Antibody Fv designs against an Actinomycetota antibiotic biosynthesis monooxygenase

The binder covered a helix near the C-terminus of the target, the loop that follows it, and a neighbouring pair of charged residues from near the N-terminus. The target was an antibiotic biosynthesis monooxygenase from Actinomycetota, and the binder was an antibody Fv. All structures and effects described here were computed, and none was measured.

Target sequence: MIIIHGWADIEPARRDEVAEAAVALEAKSLTEPGNIHYGLSWSVERPNRLCLIEVWTDAAAHHAHTEEANVRAFSQLAAASCVEPPTFERYEGQPTS

Starting design: VH: DVQLQESGPSLVKPSQTLSLTCSVTGDSITNADWSWIRKFPGNRLEYMGYVSYNGKIFYNPSLKSRISITRDTSKNQYYLDLNSVTTEDTATYYCANDFDPYWGQGTLVTVSA VL: DIVLTQSPATLSVTPGNSVSLSCRASQSIYYVLHWYQQKSHESPRLLIKFASELESGIPSRFSGSGSGTDFTLSINSVETEDFGMYFCQQTRELPHTFGGGTKLEIK

Numbering runs sequentially along each chain and follows no antibody scheme. Binder residues carry the prefix VH or VL, and residues without a prefix belong to the target.

In the starting model, VH lay along the helix. VH Y53 rested on A69, N70 and A73, and VH F99 on R72, A73 and Q76, while VH D100 formed a salt bridge with R72 and the backbone of VH D98 hydrogen-bonded to Q76. VL took the end of the helix and the loop, with VL F50 against A79, VL V32 against A80, and VL Y31 against A79 and the stretch from C82 to P85. VL Y30 reached E11 and V83, and VL R92 met E11, R14 and A80. This design was the first running best.

1. VH D33N replaced an acid with its neutral amide at a CDR-H1 position that had no consistent contact with the target. The change was predicted to weaken binding greatly, and it was dropped. The candidate could not be placed on the target with confidence. Direct contacts did not explain this, though the aspartate may have helped organize the binder's own loops.

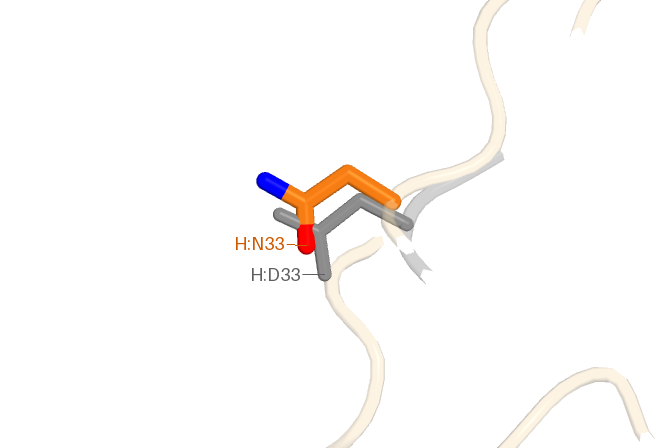
VH D33N laid onto the earlier pose, with the old side chain gray and the new one orange; target residues, blue in the close-ups, are too distant to appear here. Throughout, dashed lines are the polar contacts of just the one model drawn; the text goes by what most predictions agree on, which may be fewer bonds.

2. VL R92Y changed the CDR-L3 arginine that formed a salt bridge with E11 and a hydrogen bond to the backbone of A80. That arginine also lay against the like-charged R14 and bonded to it through its own backbone. Predicted binding fell sharply, so the arginine stayed. No reliable pose emerged. Tyrosine could not pair with E11 by charge, which probably cost more than was saved by removing a positive charge beside R14.

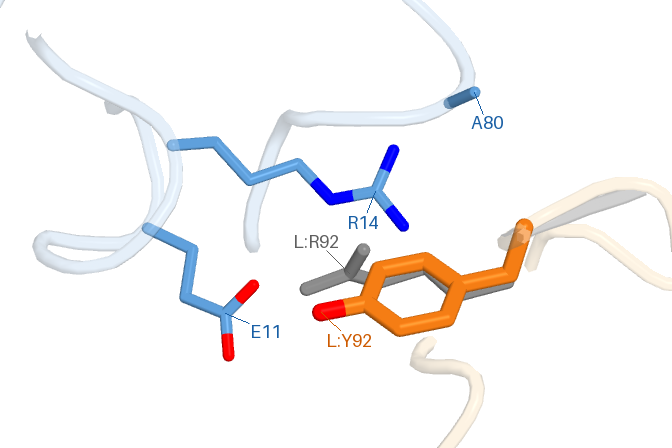
VL R92Y laid onto the earlier pose, with target residues E11, R14 and A80.

3. VH F99D put a carboxylate in place of the CDR-H3 ring that rested on R72, A73 and Q76. This candidate was predicted to bind far more weakly and was set aside. Its position on the target was uncertain. Although an acid near R72 might look attractive, the site seemed to need a broad nonpolar face to cover the alanine and the aliphatic stems of its neighbours.

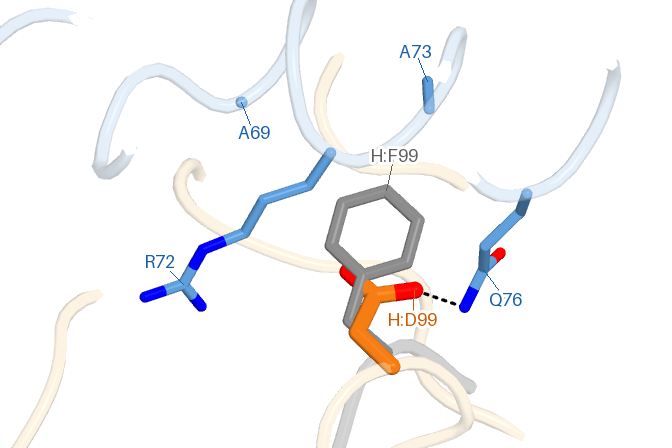
VH F99D beside target residues A69, R72, A73 and Q76.

4. VH F99Y added a hydroxyl to the same ring over R72, A73 and Q76. The addition was predicted to weaken binding, and phenylalanine was retained. Tyrosine touched the same residues, so the contacts alone did not account for the loss. One possibility is that the hydroxyl was partly shielded from water without gaining a hydrogen-bond partner.

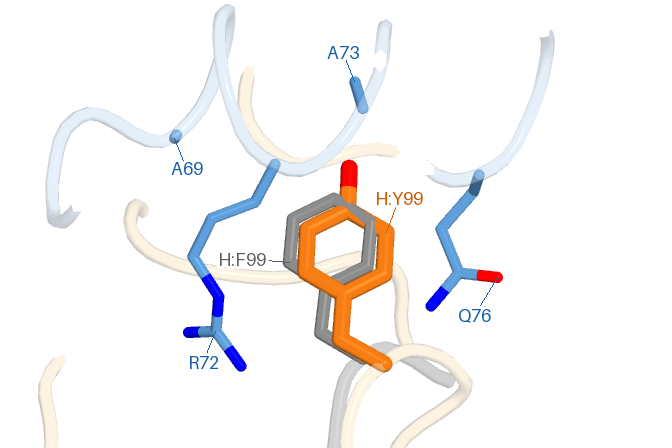
VH F99Y with A69, R72, A73 and Q76 of the target helix.

5. VL Y31L exchanged a CDR-L1 tyrosine for a branched aliphatic residue. The tyrosine had lain across A79, C82, V83, E84 and P85 and hydrogen-bonded to the backbone of A79. Modelled binding weakened, leaving the running best as it was. Leucine reached only P85, and neighbouring VL Y30 lost its hydrogen bond to E11. The shorter side chain probably covered too little of the loop.

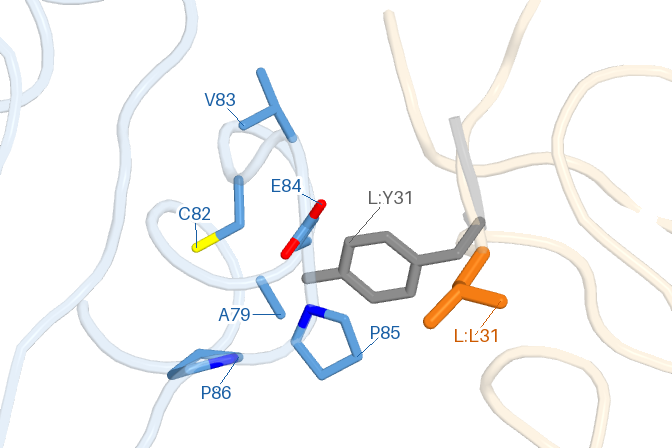
VL Y31L with target residues A79 and C82 through P86.

6. VL Y31I placed isoleucine where the same tyrosine spanned A79 and C82 through P85. A large loss of binding was predicted, and the change was not kept. The model gave no dependable arrangement for the complex. Isoleucine branches right next to the backbone, which may have made it even less able than leucine to lie along the target loop.

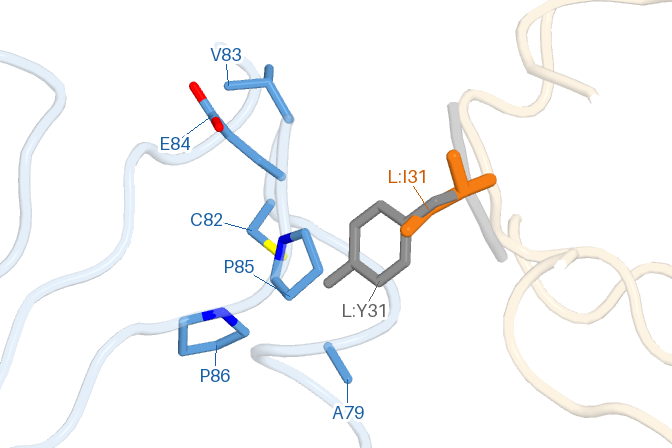
VL Y31I near A79 and the target loop from C82 to P86.

7. VL Y31F removed only the hydroxyl from that tyrosine, which had bonded to the backbone of A79 while covering the loop. This was predicted to strengthen binding, and the candidate became the running best. Phenylalanine still lay against C82, V83, E84 and P85 but gave up A79. The hydrogen bond from VL Y30 to E11 also went, as did the packing of VL R92 against R14. The gain despite these losses suggested that the ring was the useful part, and that it may have settled better without a hydroxyl to satisfy.

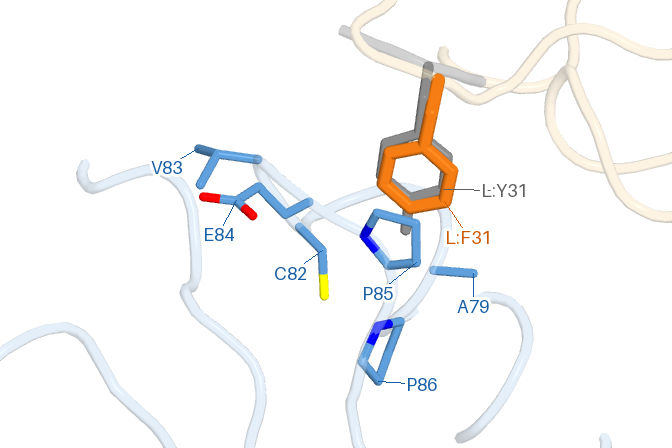
VL Y31F alongside target residues A79 and C82 through P86.

8. VL F31M substituted a flexible thioether side chain for the newly adopted ring on C82, V83, E84 and P85. Binding was predicted to be weaker than in the running best, so VL F31 remained. Methionine kept C82, E84 and P85 but missed V83. Its length apparently let it cover much of the loop, though without the flat, rigid surface of a ring.

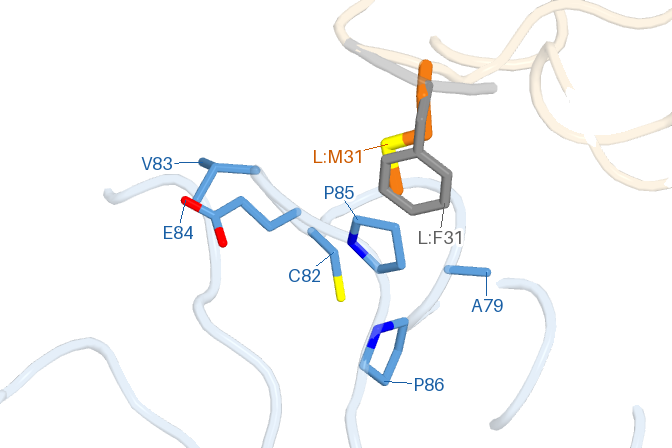
VL F31M with A79 and loop residues C82 through P86 of the target.

9. VH F99P introduced proline at the CDR-H3 position that covered R72, A73 and Q76. The computed effect was a severe weakening of binding, and the candidate was discarded. It had no trustworthy pose. Proline removed the aromatic surface and would also restrict the loop's backbone, and either effect could have contributed.

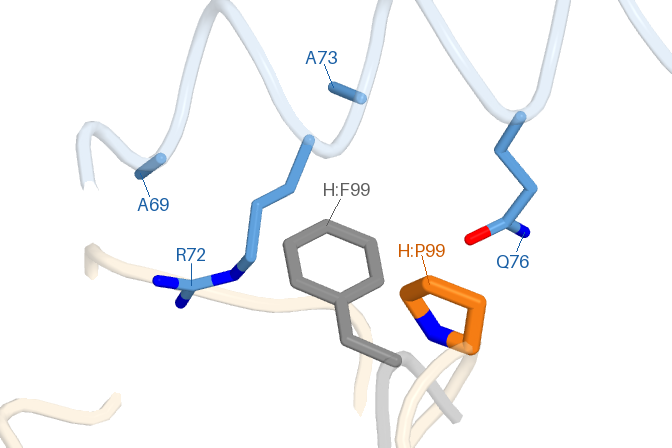
VH F99P near target residues A69, R72, A73 and Q76.

10. VH N31S shortened a polar CDR-H1 residue that only grazed A69 and R72. Predicted binding was essentially unchanged, and the running best kept its asparagine. Serine brushed the same residues just as lightly. The position appeared to lie at the rim of the interface, where neither side chain contributed much.

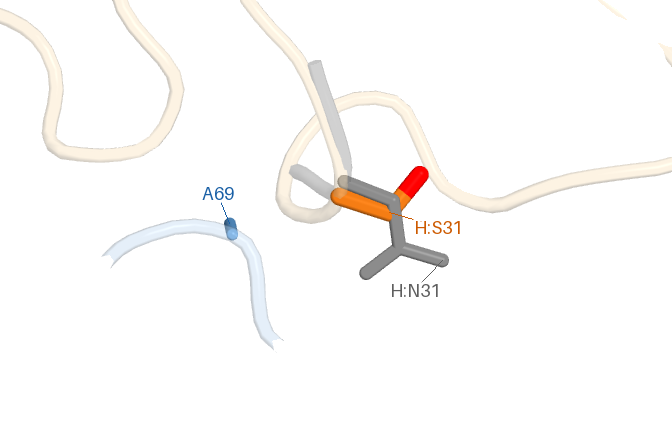
VH N31S with target residue A69.

11. VL R92L put a nonpolar side chain in place of the CDR-L3 arginine. In the running best, that arginine paired with E11, bonded through its backbone to R14, hydrogen-bonded to the backbones of A80 and C82, and leaned on A80 and S81. The change was predicted to weaken binding drastically and was rejected. As with tyrosine, the complex could not be modelled confidently. Both results pointed to a need for the long, positive side chain, which could serve an acid and backbone carbonyls together.

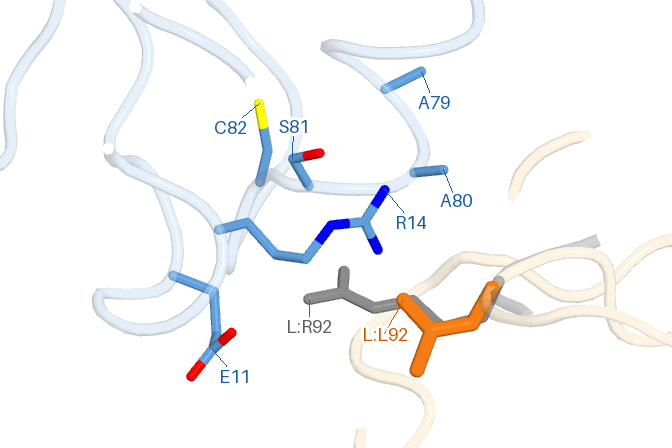
VL R92L among target residues E11, R14 and A79 through C82.

12. VH Y53N replaced the CDR-H2 tyrosine on A69, N70 and A73 with a small amide. Weaker binding was predicted, so the tyrosine was kept. Asparagine made no lasting contact, and the binder shifted. VH A32 met A69 and VL F31 reached P86, while VH D27 came close to the like-charged E68. Meanwhile VH F99 lost A73, VL Y30 lost E11, and VL R92 lost its backbone bond to R14. The tyrosine probably helped hold the whole Fv in register.

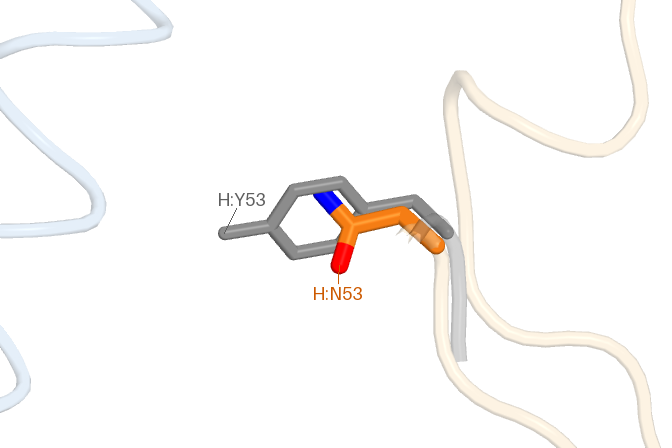
VH Y53N with the earlier binder laid onto the new pose and no target residue near enough to draw.

13. VH Y53F kept the ring that sat on A69, N70 and A73 and removed its hydroxyl. Binding was predicted to weaken greatly, and the running best stood. Phenylalanine had no stable contact with the target, VL Y30 came away from E11, and VL R92 came away from S81. The hydroxyl therefore seemed to matter here, although it had shown no hydrogen bond to the target. The contacts did not explain why this change cost more than asparagine.

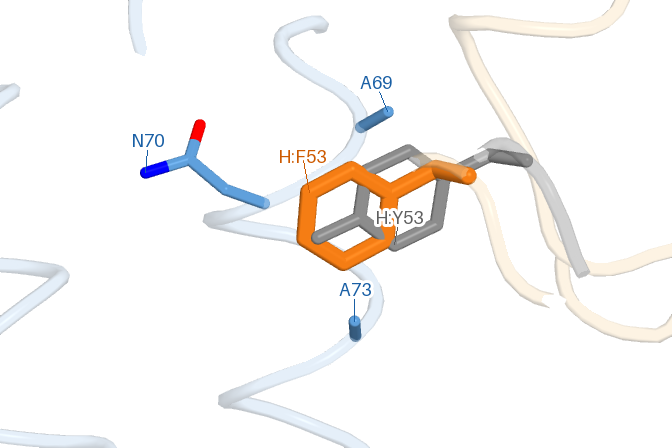
VH Y53F with target residues A69, N70 and A73.

14. VH F99N set a neutral polar side chain where the ring met R72, A73 and Q76. The candidate showed much weaker predicted binding and was not carried forward. Asparagine touched Q76 and hydrogen-bonded to it, but no longer covered R72 or A73. The new bond was apparently poor compensation for the lost packing across the helix.

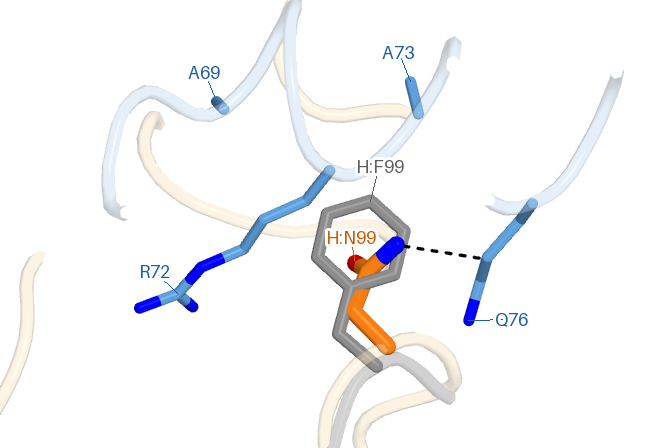
VH F99N alongside A69, R72, A73 and Q76 of the target.

15. VH F99L exchanged the same ring on R72, A73 and Q76 for a smaller hydrophobic group. This too was predicted to weaken binding heavily, and phenylalanine stayed. Leucine failed to hold contact with the target, although the backbone of VH N31 gained a hydrogen bond to R72. Together with the other replacements, this suggested that the site required the reach and shape of the ring as well as its nonpolar character.

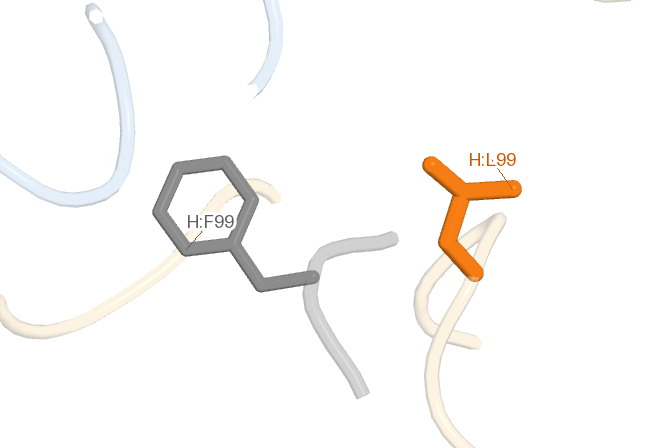
VH F99L with the earlier binder laid onto the new pose, where no target residue is close enough to show.

16. VL F31V shrank the side chain lying along C82, V83, E84 and P85 to valine. Predicted binding dropped steeply, and the change was abandoned. Valine touched only P85, and VL R92 lost its packing on A80 and S81 and its bond to the backbone of C82. As with isoleucine, a residue branched near the backbone seemed unable to span the loop, and the disturbance appeared to spread to the arginine.

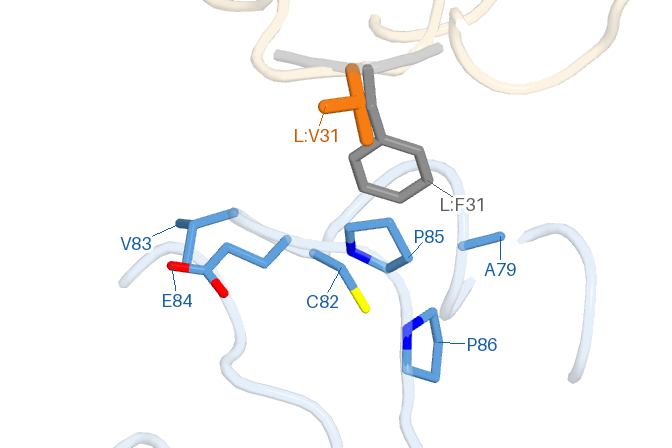
VL F31V beside target residues A79 and C82 through P86.

17. VL F31S put a small polar residue in place of the ring on C82 through P85. The prediction was for far weaker binding, so VL F31 was again retained. No pose was firm enough to interpret. Serine offered very little nonpolar surface, which fitted the view that this position worked by covering the loop.

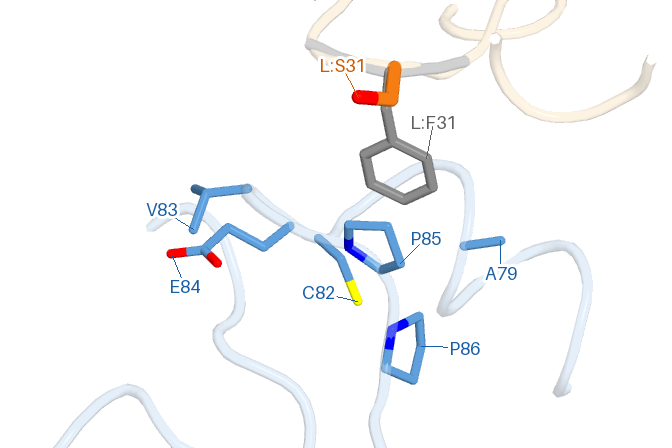
VL F31S laid onto the earlier pose, with target residues A79 and C82 through P86.

18. VL V32S put a small polar residue in place of the CDR-L1 valine that rested on A80. The change was predicted to strengthen binding, and it joined VL Y31F in the running best. Serine only skimmed A79 and A80, while the backbone of VH F99 gained a hydrogen bond to R72. Less bulk at the end of the helix may have let the Fv seat better along it, although serine was the only replacement tried here.

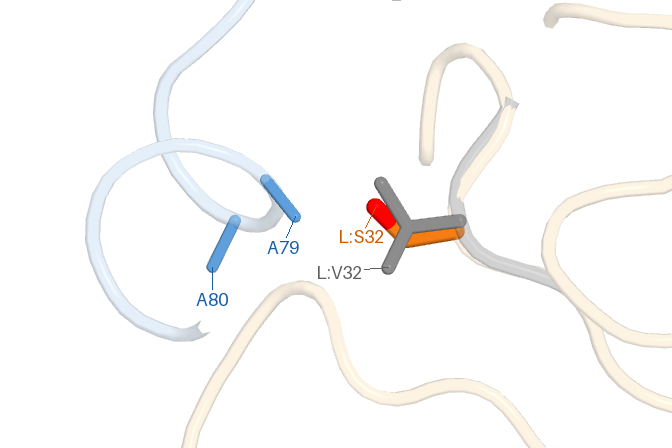
VL V32S with target residues A79 and A80.

The best design overall was VL Y31F/V32S, with VH unchanged. It was predicted to bind more strongly than the starting design, and its interface was modelled with moderate confidence.

Final design: VH: DVQLQESGPSLVKPSQTLSLTCSVTGDSITNADWSWIRKFPGNRLEYMGYVSYNGKIFYNPSLKSRISITRDTSKNQYYLDLNSVTTEDTATYYCANDFDPYWGQGTLVTVSA VL: DIVLTQSPATLSVTPGNSVSLSCRASQSIYFSLHWYQQKSHESPRLLIKFASELESGIPSRFSGSGSGTDFTLSINSVETEDFGMYFCQQTRELPHTFGGGTKLEIK

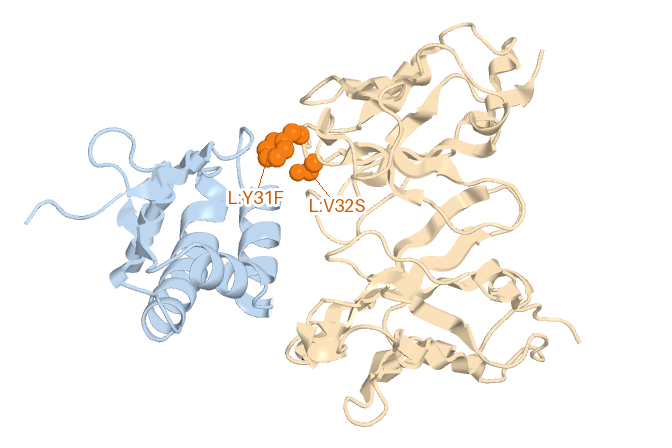
The whole final complex, with the target pale blue, the binder pale orange and the side chains changed by VL Y31F/V32S as orange spheres.

On this target, the predictions favored aromatic side chains over the helix and loop, with a specific ring at each site. VH 53 did best as tyrosine on A69, N70 and A73, VH 99 as phenylalanine on R72, A73 and Q76, and VL 31 as phenylalanine on C82 through P85. They also favored arginine at VL 92, linking E11 to the backbones of A80 and C82 despite the nearby R14, and the smaller serine over valine at VL 32. The salt bridge from VH D100 to R72 and the packing of VL Y30 and VL F50 were present in the final model, but those positions were never varied.

The predictions disfavored aliphatic or small polar replacements for the rings, uncharged replacements for VL R92, and asparagine in place of VH D33, even though that aspartate had no steady hold on the target. VH 31, at the rim, accepted either asparagine or serine. Tyrosine and phenylalanine were not interchangeable: removing the hydroxyl strengthened predicted binding at VL 31 and greatly weakened it at VH 53, while adding one at VH 99 weakened it.